The surface this binder covers is made of one face of a helix, the strands beside it and a pair of loops, with hydrophobic side chains lying among charged and polar ones. It belongs to a DUF3892 domain-containing protein from Chryseobacterium, and the binder is a nanobody.

Target sequence: MEKWCDYGISNVSKENGEITEVYVHKDMGDYFQPIGVMTENQVIALIDKGFSFITILWGYPKWWQGAEVSVINGQNRRYLRTDKDETEKDNLLNLPLILI

Starting nanobody: EVQLVESGGGLVQPGGSLRLSCAASGSLFFTLITAWYRQAPGKGRELVAGINFRGNINYADSVKGRFTISRDNAKNTLYLQMNSLRPEDTAVYYCAFEQFDLRTGTFKDYWGQGTLVTVSS

Here is the predicted structure of the unmutated complex.
Amino acid sequence: MEKWCDYGISNVSKENGEITEVYVHKDMGDYFQPIGVMTENQVIALIDKGFSFITILWGYPKWWQGAEVSVINGQNRRYLRTDKDETEKDNLLNLPLILI
Amino acid sequence: EVQLVESGGGLVQPGGSLRLSCAASGSLFFTLITAWYRQAPGKGRELVAGINFRGNINYADSVKGRFTISRDNAKNTLYLQMNSLRPEDTAVYYCAFEQFDLRTGTFKDYWGQGTLVTVSS
């Protein structure tokens, strides 16, 4: 059907409350194809080239569209974020952890 | 790893047509640009036509109106339809894909081995 984005993020890992890695899928239109774990900086590099990323949420039997992922220029570093409302389930910081 | 195989080159008379194909295989997740380049004897490699990931197409001025680039995403194949061929189009034609490589975290160019197009009476 119609694509939502170029890529979707389903899971994250954090260190000291900050995103370090994400689990990425390719939006194939009809389904999401797993790619694997990427670092925050790798995703930033793709967004800088114009690729779009969203969060995606699994709700059996399908994926649900989340929030747009953006690059923020902080004082010390660039980082990923989503919607201003950090309490939403589809917010990047609220995604399920990448299982170790 | 991305592998590219060109086909469709050959000998053709001026005014003739050829269709080049480039079959791509491997890890094609983060393709930024797919393009055709050519290299004539004694000359540098030059861009002929390219398609970026948004579908925007760019042609070299020397081929506008005569060449058409296209791709079939389901088959992972890039095409170049070459019409109204001229002797100056004689070259080895190369398929190139610019990809983000997950293993290194960098963008790389992948190239085919090339296919020869000769335009001669």
């Amino acid at each position: 059907m119609e694509k939502w984005c170029d890529y979707g993020i389903s899971n994250v890992s954090k260190e000291n409350g900050e995103i370090t890695e994400v689990y990425v899928h390719k939006d194939m239109g009809d389904y999401f194809q797993p790619i694997g774990v990427m670092t925050e900086n790798q995703v930033i590099a793709l967004i800088d080239k114009g690729f779009s990323f969203i969060t995606i949420l699994w709700g059996y039997p399908k994926w649900w569209q989340g929030a747009e992922v953006s690059v923020i220029n902080g004082q010390n570093r660039r980082y990923l974020r989503t919607d201003k409302d950090e309490t939403e389930k589809d917010n990047l910081l609220n995604l399920p952890l990448i299982l170790i | 790893e991305v592998q590219l195989v060109e086909s469709g080159g050959g000998l053709v008379q001026p005014g003739g047509s050829l269709r080049l194909s480039c079959a791509a295989s491997g890890s094609l997740f983060f393709t930024l640009i797919t393009a055709w380049y050519r290299q004539a004897p004694g000359k540098g490699r030059e861009l002929v036509a390219g398609i970026n990931f948004r579908g925007n197409i760019n042609y070299a001025d020397s081929v506008k109106g005569r060449f058409t680039i296209s791709r079939d995403n389901a088959k992972n194949t890039l095409y170049l339809q070459m019409n109204s061929l001229r002797p100056e189009d004689t070259a080895v034609y190369y398929c190139a894909f610019e990809q983000f490589d997950l293993r290194t975290g960098t963008f790389k160019d992948y190239w085919g081995q090339g296919t020869l197009v000769t335009v001669s009476s």

Every structure and binding effect here is inferred by computation, and none has been measured. Residues are numbered sequentially along each chain, with no antibody scheme.

At the start, the nanobody's CDR1 loop stretches from the target's Tyr7 and Ile35 to its Lys49 and Phe51. CDR2 meets target Asp6, Gly50 and Phe51, while CDR3 lies along target Met38 and the helix bearing Gln42, Leu46 and Lys49. Each trial mutates the running best, initially this nanobody.

## Trial 1

Do F30I and F107Q bring a gain in predicted affinity?

Prediction: No, they reduce it. Binder Phe30 lies against target Tyr7, Ile35, Met38 and Leu46, and binder Phe107 against target Leu46 and Lys49. The variant cannot be placed reliably, perhaps because losing both rings uncovers hydrophobic surface.

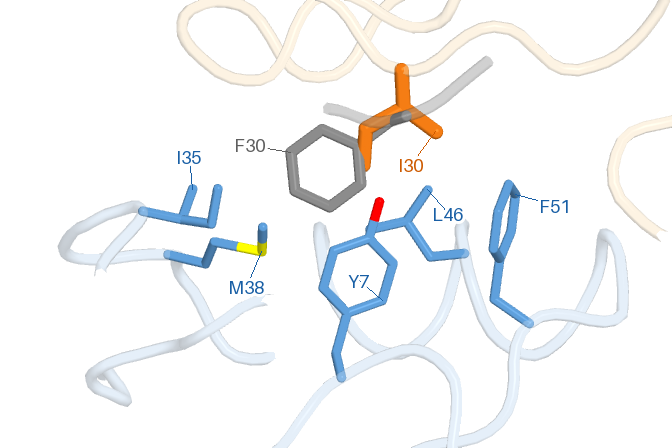
F30I, with the old side chain gray, the new one orange, and target Tyr7, Ile35, Met38, Leu46 and Phe51 blue. The close-ups each come from a single predicted structure, whose polar contacts are dashed; a bond that most other predictions lack is treated as absent in the text.

## Trial 2

Is the variant with L32P and F100N predicted to bind more strongly?

Prediction: No, it appears to bind more weakly. Binder Leu32 touches target Lys49 and Phe51, and binder Phe100 covers target Met38, Gln42 and Leu46. No convincing pose remains. Proline may distort CDR1, and polar asparagine may suit the greasy patch poorly.

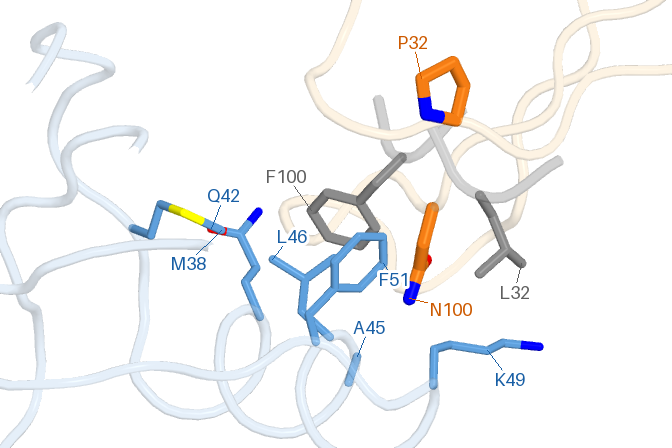
L32P and F100N laid onto the earlier pose, near target Met38, Leu46, Lys49 and Phe51.

## Trial 3

Do T31S and F53Y weaken or strengthen modelled binding?

Prediction: They weaken it. Binder Thr31 only grazes target Phe51, while binder Phe53 rests on target Gly50 and Phe51. Both mutations are conservative, yet the pose becomes uncertain, and the contacts do not say why.

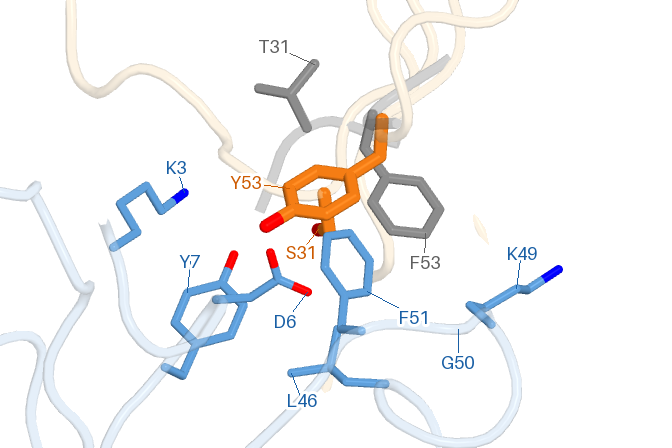
T31S and F53Y laid onto the earlier pose, near target Asp6, Gly50 and Phe51.

## Trial 4

So if we introduce F107Y, does predicted binding go down?

Prediction: Yes, it drops. Tyrosine adds only a hydroxyl to the CDR3 ring against target Leu46 and Lys49. That group may be costly to bury, though there is no dependable pose to check.

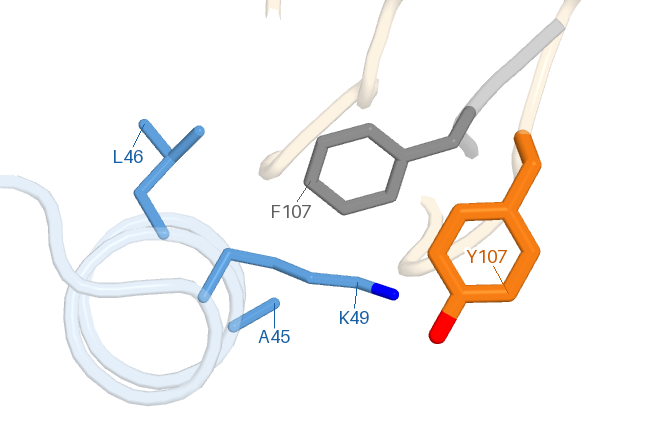
F107Y laid onto the earlier pose, beside target Ala45, Leu46 and Lys49.

## Trial 5

Would you keep the F53K variant or drop it?

Prediction: Either way, as computed binding hardly shifts. Binder Lys53 still touches target Gly50 and Phe51, adding a salt bridge to target Asp6 and a hydrogen bond to the Gly50 backbone. But binder Arg54 loses those same bonds, so the exchange probably cancels out. The starting design stays.

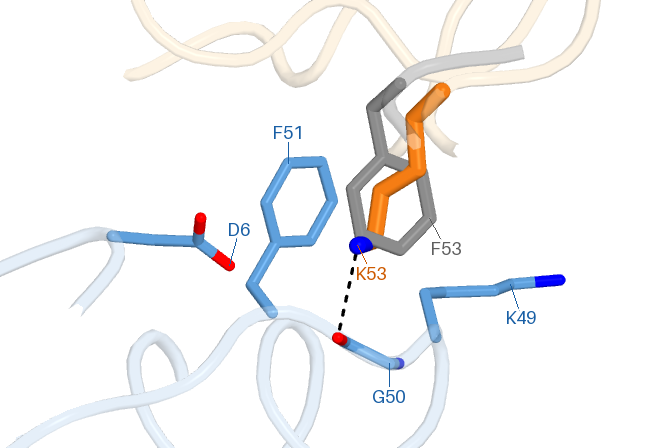
F53K beside target Asp6, Gly50 and Phe51.

## Trial 6

Is L102I expected to be a gain-of-affinity mutation?

Prediction: No, expected affinity falls. Binder Leu102, in CDR3, leans on target Met38, and the isoleucine variant has no clear placement. Both side chains are hydrophobic, so branching next to the backbone may be the difficulty.

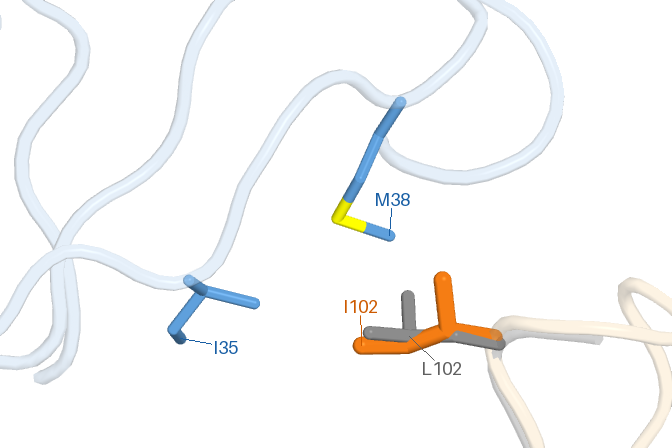
L102I near target Ile35 and Met38.

## Trial 7

Are F100V and G105A predicted to make binding stronger?

Prediction: No, it appears weaker. Binder Phe100 spans target Met38, Gln42 and Leu46, while binder Gly105 just brushes target Gln42. With the pose unresolved, we can only suggest that valine is too short or that alanine constrains CDR3.

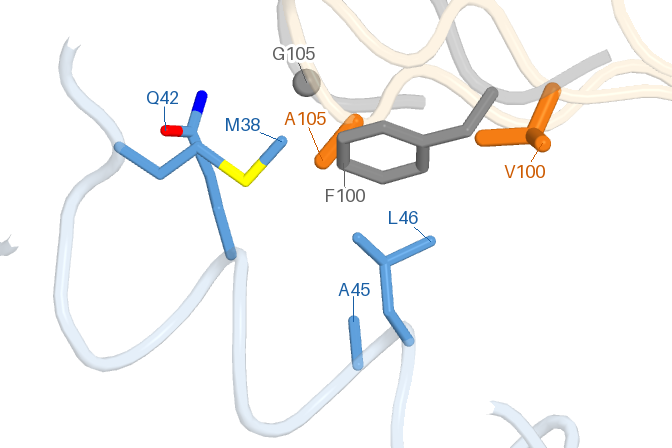
F100V and G105A near target Met38, Gln42, Ala45 and Leu46.

## Trial 8

Does L32Y weaken or strengthen predicted binding?

Prediction: It strengthens it. Binder Tyr32 meets target Lys49 and Phe51, as leucine does. Elsewhere, binder Phe100 now reaches target Ala45, and binder Phe107 reaches target Phe51. A ring suits both an aromatic neighbour and lysine's hydrocarbon stem, and it may help CDR3 settle. L32Y joins the running best.

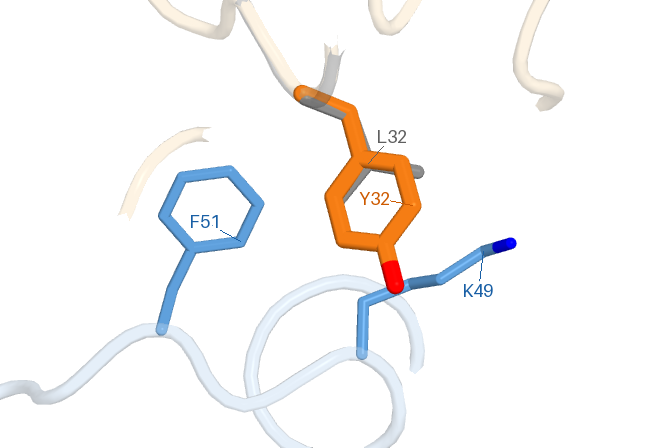
L32Y beside target Lys49 and Phe51.

## Trial 9

If we now introduce F29D and I33E, does computed binding go down?

Prediction: No, it goes up greatly. Binder Phe29 lies on target Gln33 and Ile35 and makes a backbone hydrogen bond to target Tyr7, whereas the aspartate only skims Ile35. Binder position 33, also in CDR1, has no lasting target contact before or after. The contacts do not explain the gain, and neither mutation can be credited alone. Both are carried forward.

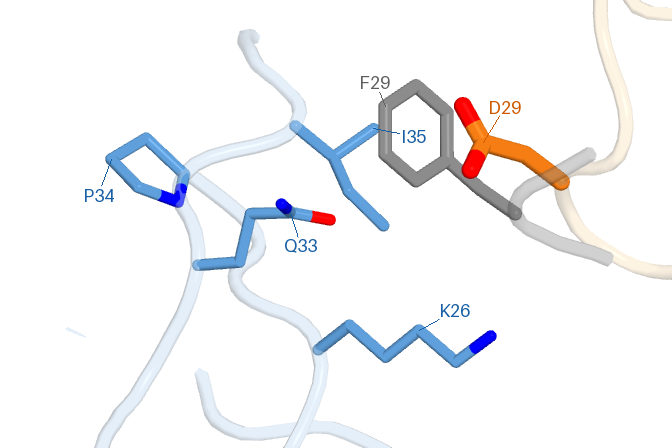
F29D near target Lys26, Gln33 and Ile35.

## Trial 10

Would you keep or drop a variant with F53H and F100P?

Prediction: Drop it, because modelled binding suffers badly. In the running best, binder Phe53 covers target Gly50 and Phe51, and binder Phe100 covers target Gln42, Ala45 and Leu46. The variant has no trustworthy pose. Proline removes the aromatic group facing the helix and may bend CDR3, though its effect is not isolated.

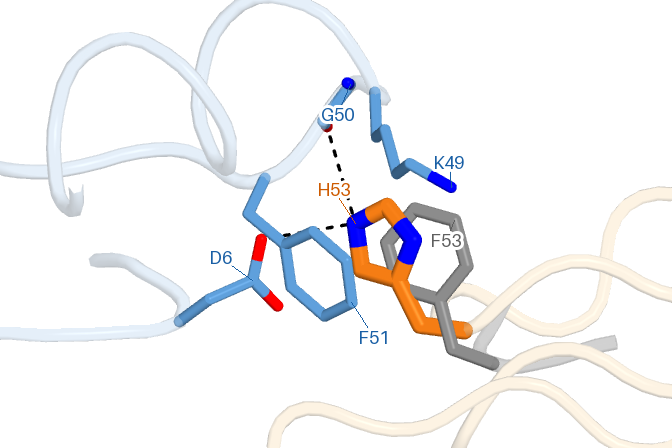
F53H near target Asp6, Gly50 and Phe51.

## Trial 11

Do T31R and Y32K raise predicted affinity?

Prediction: No, they reduce it sharply. The binder gives up its Tyr32 ring against target Lys49 and Phe51, and its placement becomes doubtful. New positive charges in CDR1 could also repel that target lysine.

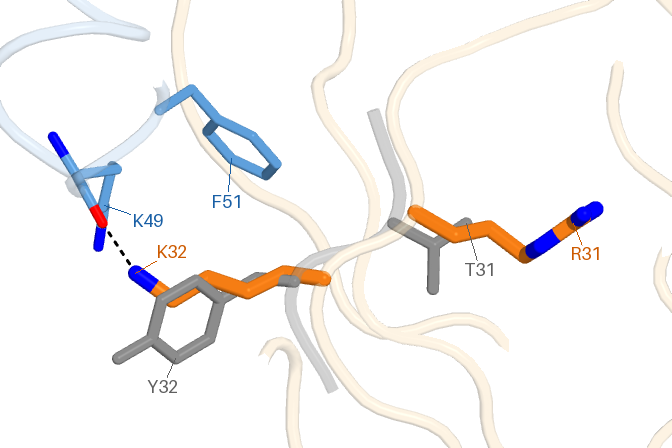
T31R and Y32K near target Lys49 and Phe51.

## Trial 12

Is the variant with T31S and F53S predicted to bind more tightly?

Prediction: No, it appears far weaker. No reliable pose emerges. Binder Thr31 has little contact to lose, so suspicion falls on removing the ring over target Gly50 and Phe51, but T31S is never tested alone.

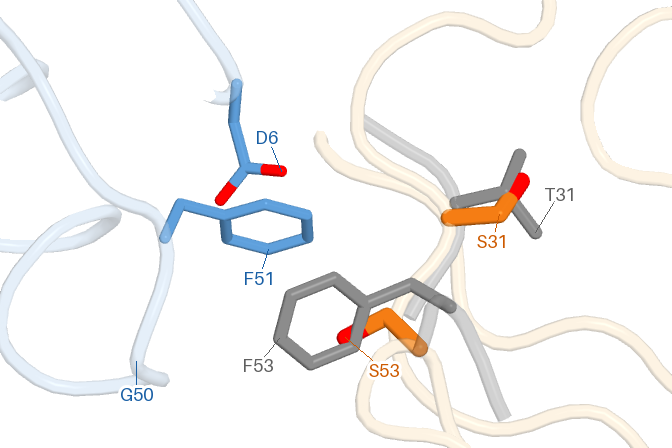
T31S and F53S near target Asp6, Gly50 and Phe51.

## Trial 13

Does Y32W weaken or strengthen computed binding?

Prediction: It weakens it. Binder Trp32 stays against target Lys49 and Phe51 and even adds a hydrogen bond to the Lys49 backbone, so the contacts leave the loss unexplained. The running best keeps its tyrosine.

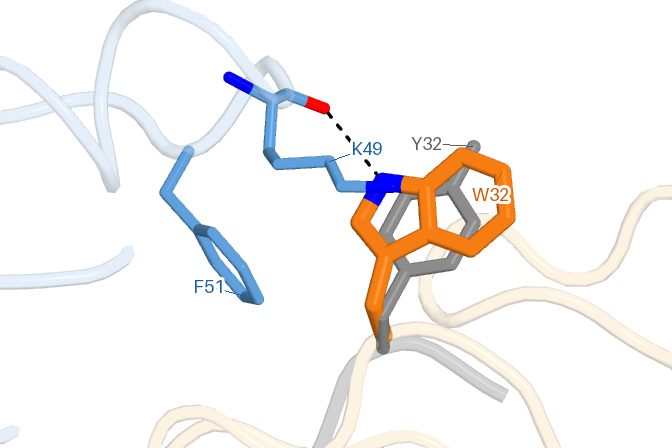
Y32W beside target Lys49 and Phe51.

## Trial 14

So if we introduce F53W and F100V, does predicted binding fall?

Prediction: Yes, steeply. A larger ring may crowd target Gly50 and Phe51, while valine may leave the target helix poorly covered. The variant cannot be positioned with confidence, and either mutation could be responsible.

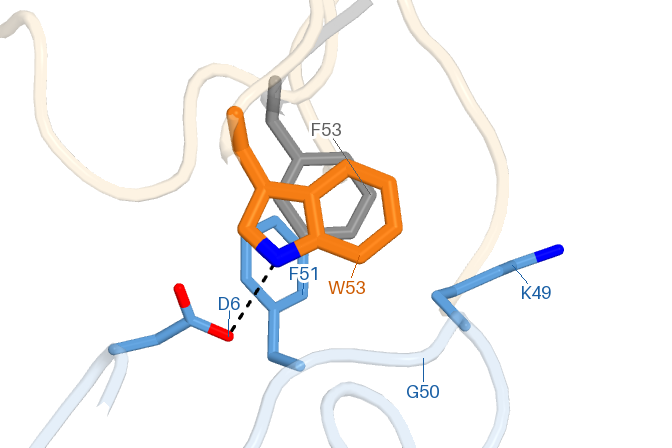
F53W near target Asp6, Gly50 and Phe51.

## Trial 15

Would you keep or drop Y32W combined with F53H?

Prediction: Keep it, since modelled binding improves. Binder Trp32 touches target Gly50 as well as Lys49 and Phe51. Binder His53 gives up target Gly50, stays on Phe51 and hydrogen bonds to Asp6. Further off, binder Asp29 gains a salt bridge to target Lys26.

Because Y32W alone does worse, histidine appears to help in this setting, perhaps by offering a ring to the target's phenylalanine and a polar nitrogen to its aspartate. Both mutations enter the running best.

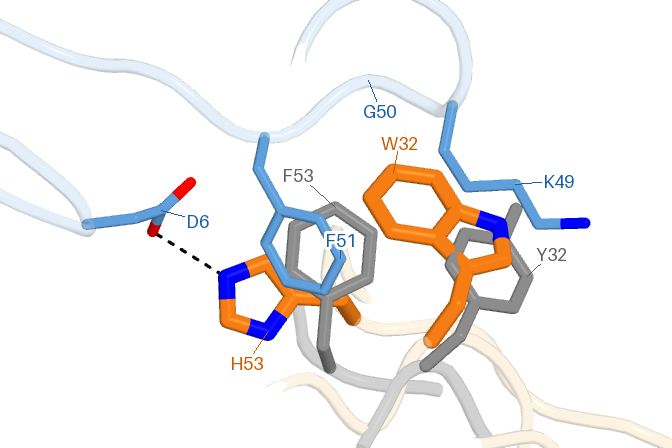
Y32W and F53H beside target Asp6, Lys49, Gly50 and Phe51.

## Trial 16

Do T31V and F107Y give a gain in expected affinity?

Prediction: No, they give a large loss. Binder Thr31 hardly meets target Phe51, whereas binder Phe107 sits among target Leu46, Lys49 and Phe51. The pose becomes uncertain, as with F107Y alone, which points to the hydroxyl again without clearing the valine.

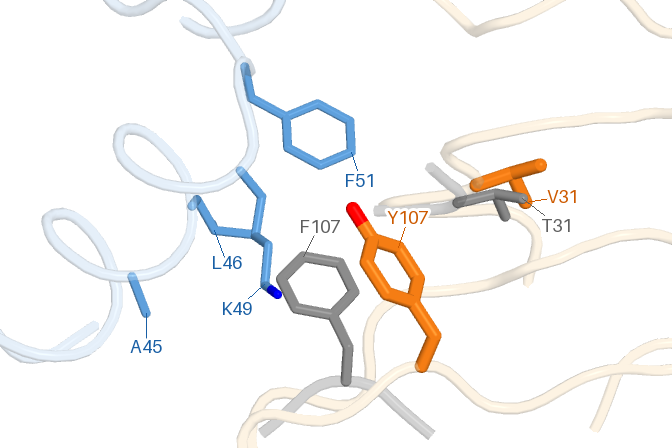
T31V and F107Y near target Leu46, Lys49 and Phe51.

## Trial 17

Is the variant with D29E and L102M predicted to bind more strongly?

Prediction: Yes, it appears to. Binder Glu29 keeps the salt bridge to target Lys26, nestles against target Tyr7, Lys26 and Ile35, and hydrogen bonds to Tyr7. Binder Met102 keeps a backbone hydrogen bond to target Gln42 and adds packing against Met38 and Gln42.

The longer reach of these side chains seems to outweigh a cost at binder Phe30, which loses target Ile35 and a backbone hydrogen bond to target Tyr7. The pair is carried forward.

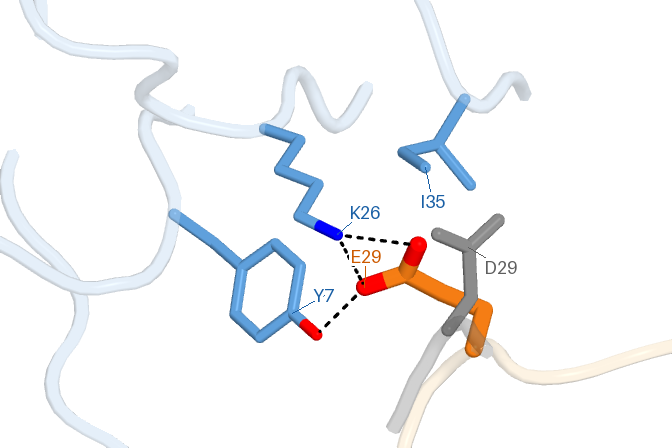
D29E beside target Tyr7, Lys26 and Ile35.

## Trial 18

Do E29S and W32Y weaken or strengthen predicted binding?

Prediction: They weaken it greatly. Binder Ser29, short and uncharged, scarcely reaches target Tyr7, Lys26 and Ile35, and binder Tyr32 lacks tryptophan's contact with target Gly50. Although binder Phe30 regains target Ile35, binder His53 and Arg54 lose their bonds to target Asp6, suggesting that the disturbance spreads to CDR2. Neither mutation is kept.

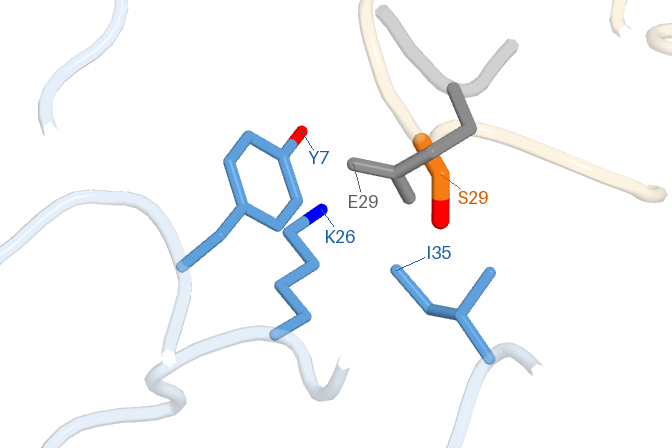
E29S near target Tyr7, Lys26 and Ile35.

## What the predictions favor

The overall best comes from trial 17. It carries F29E, L32W, I33E, F53H and L102M, has a confidently modelled interface, and is predicted to bind far better than the start.

Final nanobody: EVQLVESGGGLVQPGGSLRLSCAASGSLEFTWETAWYRQAPGKGRELVAGINHRGNINYADSVKGRFTISRDNAKNTLYLQMNSLRPEDTAVYYCAFEQFDMRTGTFKDYWGQGTLVTVSS

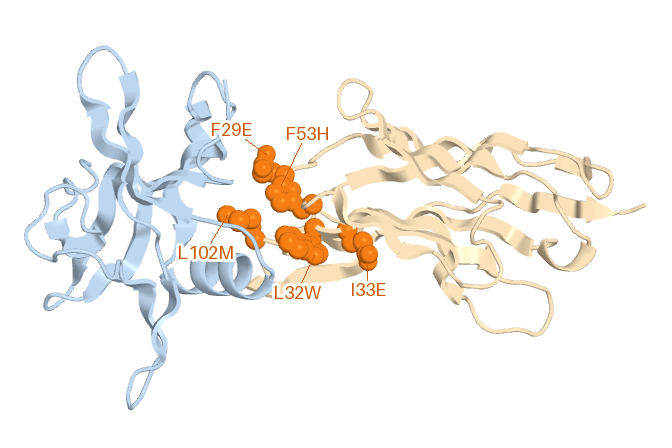
The whole final complex, with the target pale blue, the binder pale orange and side chains that differ from the start as orange spheres.

The predictions favor a hydrophobic centre, with binder Phe30, Phe100 and Phe107 around target Leu46, and a flexible Met102 reaching target Met38. Binder position 32 does best with an aromatic ring against target Lys49 and Phe51: tyrosine when the binder has Phe53, or tryptophan paired with His53.

Around that centre, they favor complementary polar groups: binder Glu29 for target Lys26 and Tyr7, binder His53 and Arg54 for target Asp6, and binder Glu98 for target Lys49. Binder Glu33 accompanies a large gain, but its role is unexplained.

They disfavor tyrosine at binder position 107 and isoleucine at 102. On the weaker evidence of paired mutations, they also disfavor losing the phenylalanine at 30 or 100, proline or lysine at 32, and serine at 29 or 53.